Engineer: The target is a TonB C-terminal domain-containing protein from Capnocytophaga: MLNSCNSIKNHKNKEMTISKFYDVDSVLMFENRSKNGEWIKSMWYTKEGKKYKFQLFPYEQQVKIFENQKDYDSFLLKNHRDIDYDFVGTYHVRLLVSKKGEIIDGRVIRKTQGCQPCDTLALQTIEIMKKKVKAVMYNKKANATTTIRIPFGKVYGKIKSY

The starting minibinder is: MTVTEMKLTDVKVRKVVIDGKEKYVVELEFDVVDENGEKRTLKVKATVPVEDANEKDASKQPEGLTFPDEILPSFDPQYIAQLIIDIVRFL

Computed backbone of the complex, before any changes:
């Protein structure tokens, strides 16, 4: 009877590693693929199932969405709808930006709990960013990602540490 | 261990003075899953000088960012480092 199944050492034949990164709702956002500890590619998945390669490496800033805080505050004043009750919070959003500077997708990766209407308002602001904002790409040969903060409770325009 | 799944669960940022310089201290918490399906909490901490957070075009990295040794070979720190810098750039 030849049932010499897998030896305990055959894990070396699977040297590919896929690391999966999830949004706030535990929905797959992107994957990193590496082999023997070396990065191969990063793949973004929209909620609709579309795939986009992007470059996560190196550490440095790869994309600039707004020139500075005043530029972002002006955008928020014109386009971001806040809430009208006693809540202060922050939504962190990871954005996928094309090599031409177009925002392709945005996913909430962390949020202050306690404001269900803020979920919809944050998504609306993301959609407005996609329509109105052109990013500066420092590497124009690759899609890139970045994180931006969407505030609630009339804290946009101020620095607030939590 | 090899981290195969990751989800950001907490962000804390505070401003401090260290050696006469203002710095952001960033603490992140992740829910992670290893190659055996076991769930763990990964906590990371780093600092970013306030002047570096405001610089428009410099390649900057968080200071003091370290990970448990057993994670490093199987883990891509680029997302975490980039996330820390992004978070402090527009506070």
């Amino acid at each position: 009877m030849l049932n010499s199944c897998n030896s305990i050492k055959n894990h070396k034949n699977k040297e590919m590693t896929i690391s999966k990164f999830y949004d706030v709702d535990s929905v797959l956002m992107f994957e990193n693929r590496s082999k023997n500890g070396e990065w191969i590619k990063s793949m973004w998945y929209t909620k609709e199932g579309k795939k986009y390669k992007f470059q996560l490496f190196p550490y440095e800033q790869q994309v600039k969405i707004f020139e500075n805080q005043k530029d972002y505050d002006s955008f928020l004043l014109k386009n971001h709808r806040d809430i009208d009750y006693d809540f202060v919070g922050t939504y962190h959003v990871r954005l996928l930006v094309s090599k031409k500077g177009e925002i392709i997708d945005g996913r909430v990766i962390r949020k202050t709990q306690g404001c269900q209407p803020c979920d919809t308002l944050a998504l609306q602001t993301i959609e407005i960013m996609k329509k109105k904002v052109k990013a500066v790409m420092y590497n124009k040969k690759a899609n890139a990602t970045t994180t931006i903060r969407i505030p609630f409770g009339k804290v946009y325009g101020k620095i607030k540490s939590y | 261990m090899t981290v195969t799944e990751m989800k950001l669960t907490d962000v804390k940022v505070r401003k401090v003075v260290i050696d006469g310089k203002e710095k952001y201290v960033v603490e992140l918490e992740f829910d992670v899953v290893d190659e055996n399906g076991e769930k763990r909490t990964l906590k990371v901490k780093a600092t970013v000088p306030v002047e570096d957070a405001n610089e428009k075009d410099a390649s900057k990295q968080p200071e003091g960012l370290t990970f448990p040794d057993e994670i490093l070979p199987s883990f891509d720190p680029q997302y975490i480092a980039q996330l820390i810098i992004d978070i402090v750039r527009f506070l």

Analyst: The structures are computed, so every binding effect is a prediction, not a measurement.

Engineer: The binder's strand residue Leu8 packs against the target's Ile109 and Arg110, and its loop residue Gln61 against the target's Tyr59. Does the Leu8Ile, Gln61Arg variant lose affinity?

Analyst: No, predicted affinity is preserved. Ile8 reaches only Ile109, and Arg61 still meets Tyr59. The starting sequence remains the working design.

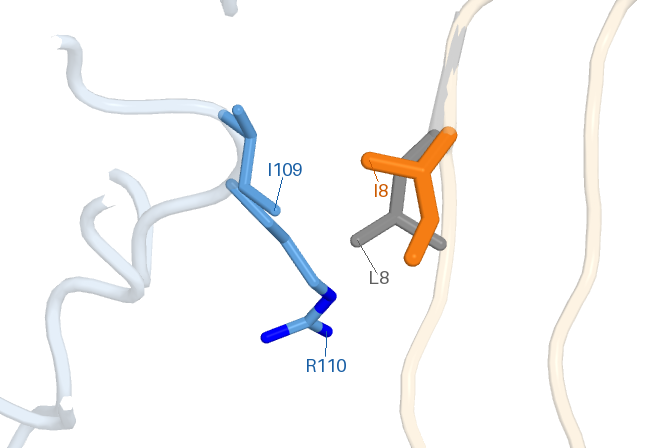
Leu8Ile beside the target's Ile109 and Arg110, with the old side chain gray, the new orange and target residues blue. Only one of the repeated predictions is pictured each time, with dashes for its possible hydrogen bonds; only those that persist from model to model count as bonds in the text.

Engineer: The binder's strand residue Val11 touches the target's His92 and Arg110. Val11Trp with Gln61Trp: gain, loss, or wash?

Analyst: A large predicted loss. Trp11 keeps both partners and adds a backbone hydrogen bond to Arg110, but Trp61 leaves the target's Tyr59. Either bulky ring may fit poorly.

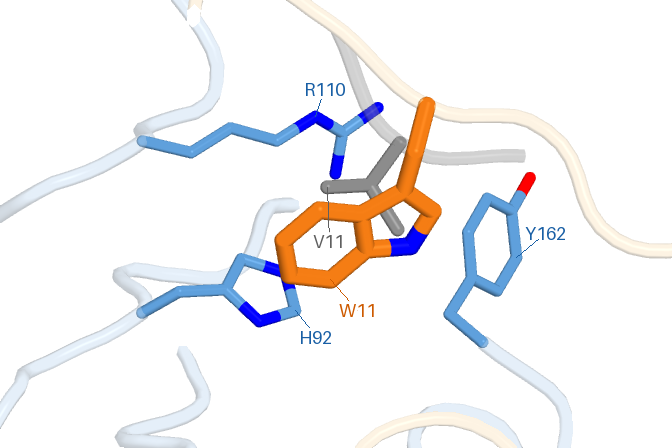
Val11Trp with the target's His92, Arg110 and Tyr162.

Engineer: The binder's loop residue Pro73 has no steady contact, while its helical Gln82 hydrogen-bonds to the target's Arg94. Could Pro73Asn with Gln82Glu weaken the interaction?

Analyst: Yes, predicted binding falls sharply, with no reliable placement. Glutamate might seem to suit arginine, but it could repel the binder's nearby Asp86, or losing proline could loosen the loop.

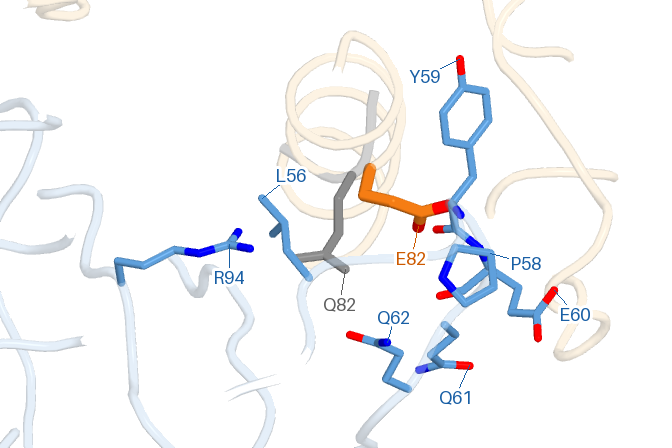
Gln82Glu overlaid on the earlier pose, near the target's Tyr59 and Arg94.

Engineer: The binder's Asp10, on the strand, forms a salt bridge with the target's Arg110, and its loop residue Arg89 touches the target's Gln61. Does Asp10Asn with Arg89Ala help or harm?

Analyst: It harms predicted binding badly, leaving the pose uncertain. Asparagine lacks the charge and alanine the reach of the originals, so either could be responsible.

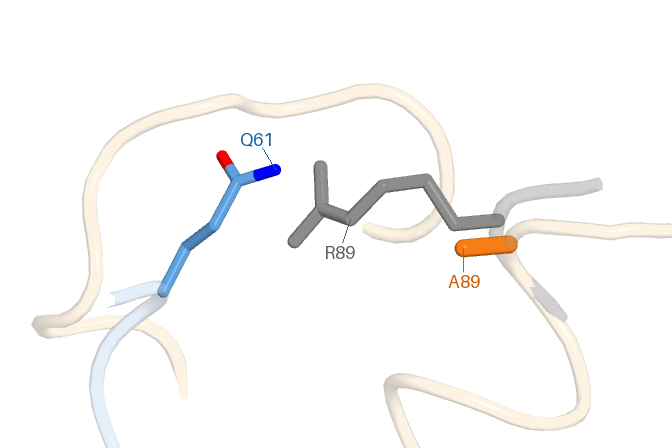
Arg89Ala overlaid on the earlier pose, beside the target's Gln61.

Engineer: The binder's helical Asp86 pairs with the target's Arg94 and hydrogen-bonds to Thr146 and the Thr147 backbone. Does Asp86Lys with Arg89Leu lose affinity?

Analyst: Yes, the predicted loss is large, and no dependable pose emerges. Lysine facing Arg94 probably repels it, though Arg89 is gone too.

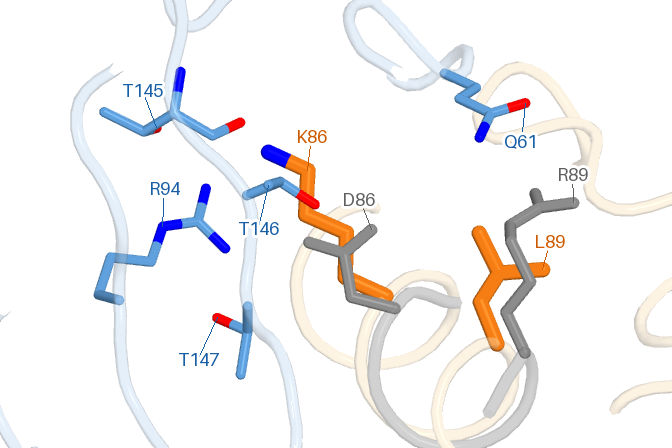
Asp86Lys and Arg89Leu overlaid on the earlier pose, near the target's Gln61, Arg94, Thr146 and Thr147.

Engineer: The binder's loop residue Lys56 forms a salt bridge with the target's Glu67. Quick check on Lys56Tyr with Asp86Asn: gain, loss, or wash?

Analyst: A heavy predicted loss, again without a trustworthy pose. Asparagine keeps aspartate's shape, so the missing charge may matter, but Lys56's salt bridge is also removed.

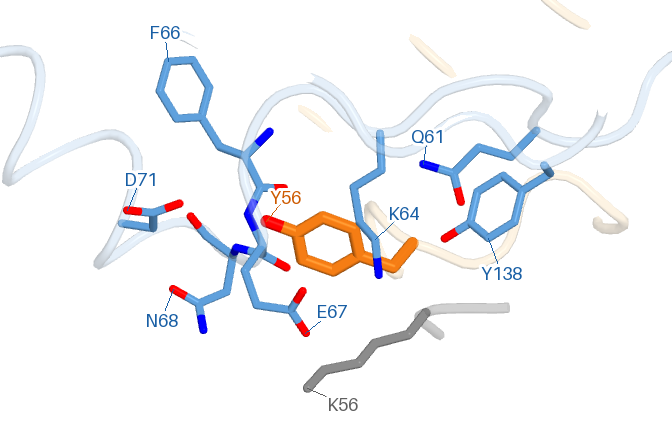
Lys56Tyr overlaid on the earlier pose, near the target's Glu67, Asn68 and Tyr138.

Engineer: The binder's Phe90, near its end, rests on the target's Phe66, Asn68 and Gln69. Could Phe90Thr with Lys56Phe weaken binding?

Analyst: Unlikely; predicted binding stays similar. Thr90 touches the target's Ile148 and retains a backbone bond to Arg149, while Phe56 meets its Asn68 and Gln61. Lys56's charge looks dispensable, pointing suspicion toward Asp86Asn in the previous variant.

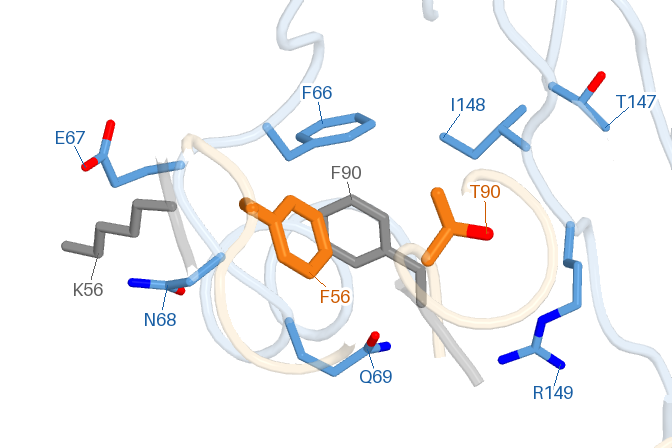
Phe90Thr and Lys56Phe with the target's Glu67, Asn68, Ile148 and Arg149.

Engineer: On the binder's first strand, Thr2 grazes the target's Thr17, and Thr4 pairs backbones with its Lys20. Tell me plainly whether Thr2Ile with Thr4Ile helps or harms.

Analyst: It helps predicted binding, and this becomes the working design. Ile2 packs against the target's Thr17 and pairs backbones with Met16 and Ile18; Ile4 pairs with Ile18 and Lys20. Isoleucine favors strands and probably steadies this longer pairing, though the changes share the credit.

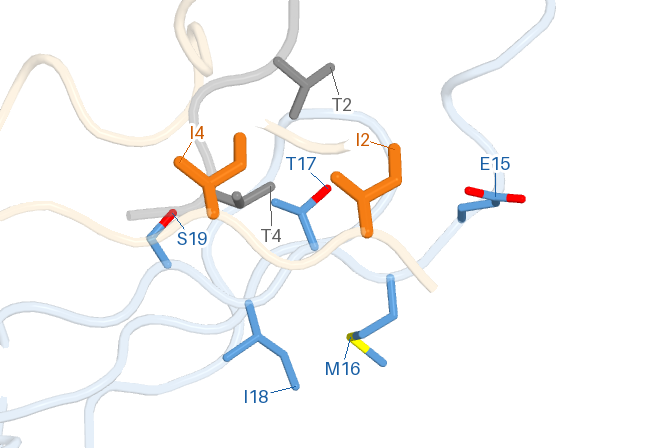
Thr2Ile and Thr4Ile along the target's Met16, Thr17, Ile18 and Ser19.

Engineer: The binder's loop residue Ile71 has no steady contact, and its helical Ala81 only brushes the target's Tyr59. Does Ile71His with Ala81Met lose affinity?

Analyst: No, predicted affinity holds. The longer Met81 lies against Tyr59 without evident benefit, and His71 finds no partner. Neither is kept.

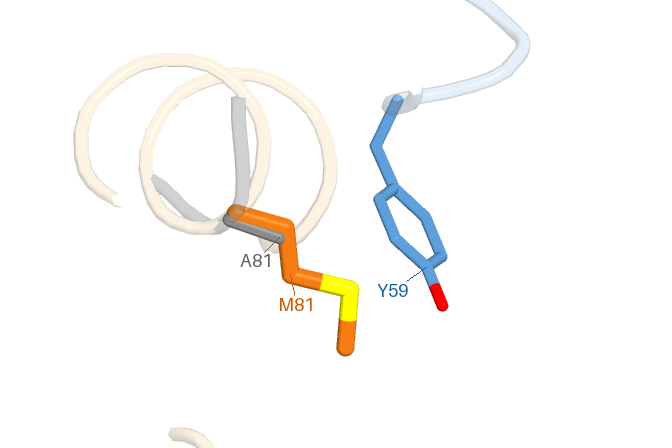
Ala81Met beside the target's Tyr59.

Engineer: The binder's loop residue Pro62 also lacks steady contact. Pro62Ile with Ile71His: gain, loss, or wash?

Analyst: A predicted wash. Neither engages the target, though the pose shifts and the binder's Ile2 loses the target's Met16 and Thr17.

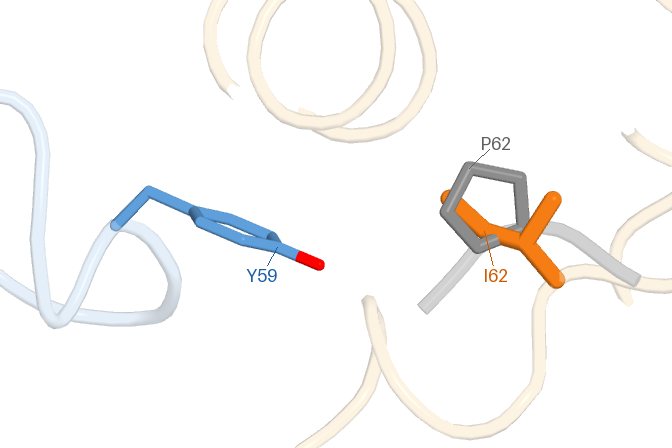
Pro62Ile near the target's Tyr59.

Engineer: The binder's Met6 pairs backbones with the target's Lys20 and Tyr22 and packs against Phe21. Its helical Leu83 touches the target's Thr147. Could Met6His with Leu83Asp weaken binding?

Analyst: Yes, greatly, according to the prediction. The binder sits differently, with His6 against the target's Lys160 and Asp83 pairing with its Arg149. Polar replacements probably spoil the original hydrophobic packing.

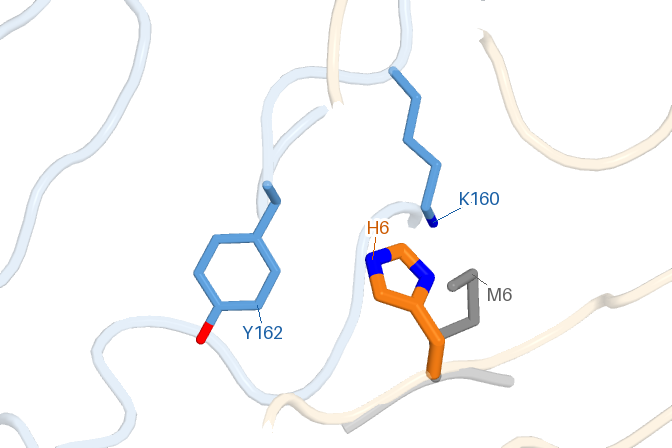
Met6His near the target's Lys160 and Tyr162, with the old binder overlaid on the new pose.

Engineer: The binder's Met1 rests on the target's Met16 and Ile18. Does Met1Pro with Ile71His help or harm?

Analyst: Neither, really, as modeled. Pro1 keeps both partners, suggesting a small nonpolar ring suffices, and His71 stays unengaged.

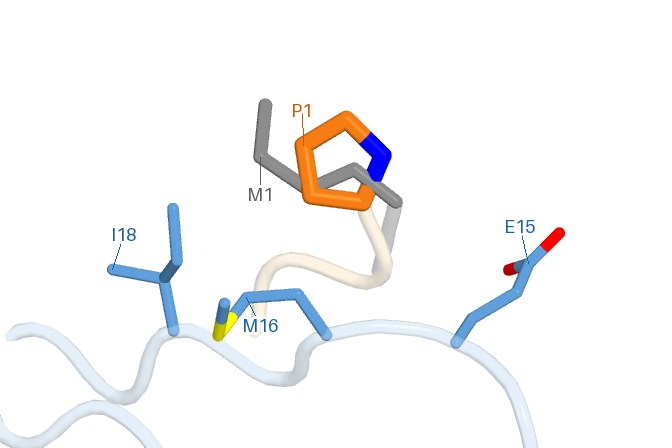
Met1Pro with the target's Glu15, Met16 and Ile18.

Engineer: The binder's helical Tyr79 nestles among the target's Phe21, Phe30, Leu56 and Arg94, and Val11 still meets its His92 and Arg110. Does Tyr79Phe with Val11Ile lose affinity?

Analyst: No, affinity is expected to hold. Both retain their partners, so the hydroxyl seems unnecessary in this largely hydrophobic patch, and position 11 tolerates slight enlargement.

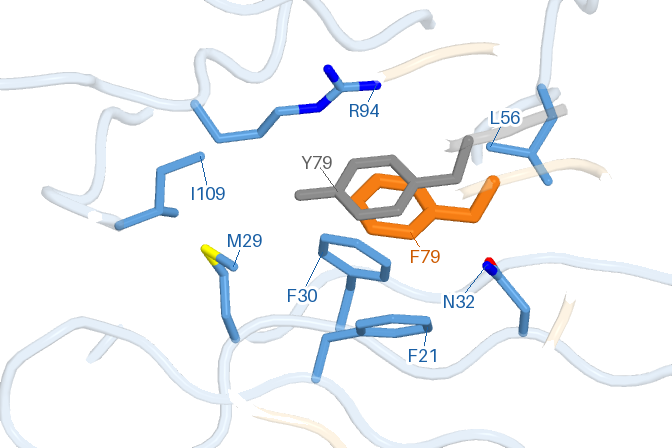
Tyr79Phe among the target's Phe21, Phe30, Leu56 and Arg94.

Engineer: The binder's helical Phe75 has no steady contact, while Leu8 touches the target's Ile109 and Arg110. Phe75Asn with Leu8Met: gain, loss, or wash?

Analyst: A computed wash. Met8 keeps both partners, and Asn75 reaches the target's Asn32 and Trp39. Position 8 seems to accept various nonpolar chains.

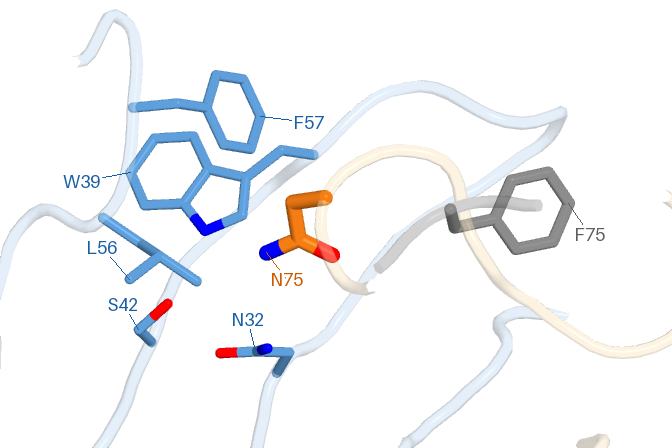
Phe75Asn near the target's Asn32 and Trp39, with the old binder overlaid on the new pose.

Engineer: Neither the binder's loop Pro62 nor its helical Pro77 steadily touches the target. Could Pro62Ile with Pro77Val weaken binding?

Analyst: Unlikely; it is predicted to strengthen binding, and becomes the working design. Neither new residue makes steady contact, but the binder's Ser59 and Lys60 now meet the target's Tyr59, and its Lys56 pairs backbones with the target's Gln61. Removing prolines may let the loop and helix settle. Pro62Ile brought no gain alongside Ile71His, so Pro77Val or the combination may matter.

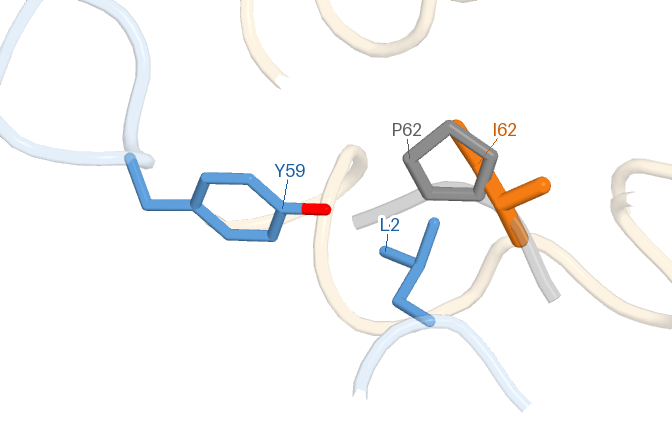
Pro62Ile with the target's Leu2 and Tyr59.

Engineer: The binder's Met1 now bonds to the target's Glu15 through its backbone and touches Ile18; its loop residue Gly64 has no steady partner. Does Met1Pro with Gly64Asn help or harm?

Analyst: Neither, by prediction. Pro1 trades the Glu15 bond for packing against the target's Met16, perhaps an even exchange, and Asn64 stays unengaged.

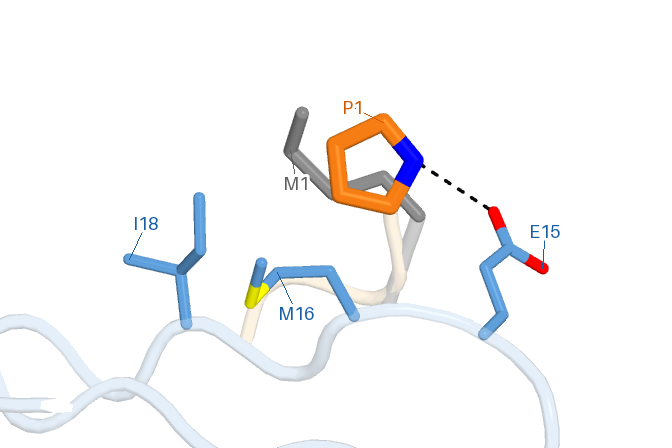
Met1Pro beside the target's Glu15, Met16 and Ile18.

Engineer: Does Met1Pro with Ile71His lose affinity on this working design?

Analyst: No, predicted affinity is preserved again. Pro1 makes the same trade, and His71 remains without a partner. Some nearby loop contacts fade without evident cost.

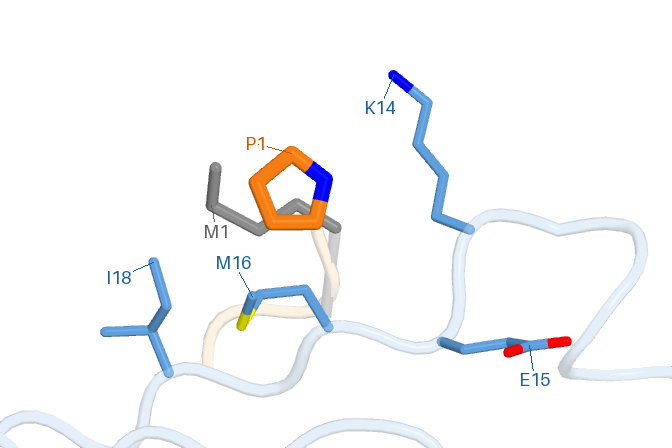
Met1Pro with the target's Lys14, Glu15, Met16 and Ile18.

Engineer: The binder's helical Asp76 hydrogen-bonds to the target's Ser19 and Asn32 and touches Phe21. Asp76Ile with Val11Ile: gain, loss, or wash?

Analyst: A predicted wash. Ile76 keeps only Phe21, while Ile11 retains the target's His92 and Arg110. Asp76's hydrogen bonds appear expendable.

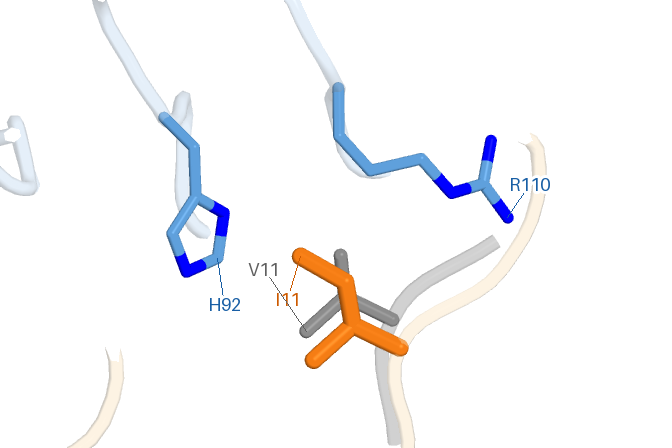
Val11Ile with the target's His92 and Arg110.

Engineer: Which design comes out best?

Analyst: The one carrying Thr2Ile, Thr4Ile, Pro62Ile and Pro77Val, predicted to bind far better than the start: MIVIEMKLTDVKVRKVVIDGKEKYVVELEFDVVDENGEKRTLKVKATVPVEDANEKDASKQIEGLTFPDEILPSFDVQYIAQLIIDIVRFL

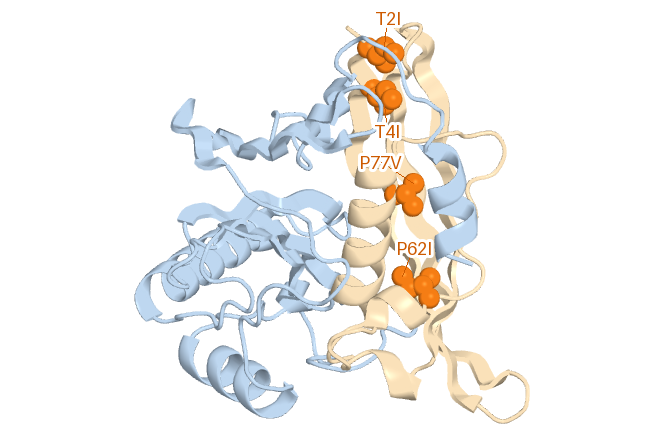
The final complex, with the target pale blue, the binder pale orange and changed side chains as orange spheres.

Engineer: What does this target want from a binder?

Analyst: The predictions favor a strand pairing with the target's Met16 through Tyr22, with isoleucines at binder positions 2 and 4. They favor nonpolar side chains at binder positions 6, 8, 11 and 83, an aromatic at 79, and aspartates at 10 and 86 facing the target's Arg110 and Arg94. Replacing the binder's prolines at 62 and 77 together seems to help indirectly.

They also favor keeping the binder's Pro73, Gln82 and Arg89, and avoiding tryptophans at 11 and 61, polar replacements at 6 and 83, and above all the loss of negative charge at 86. Every variant carries paired changes, so these single-position preferences remain inferences.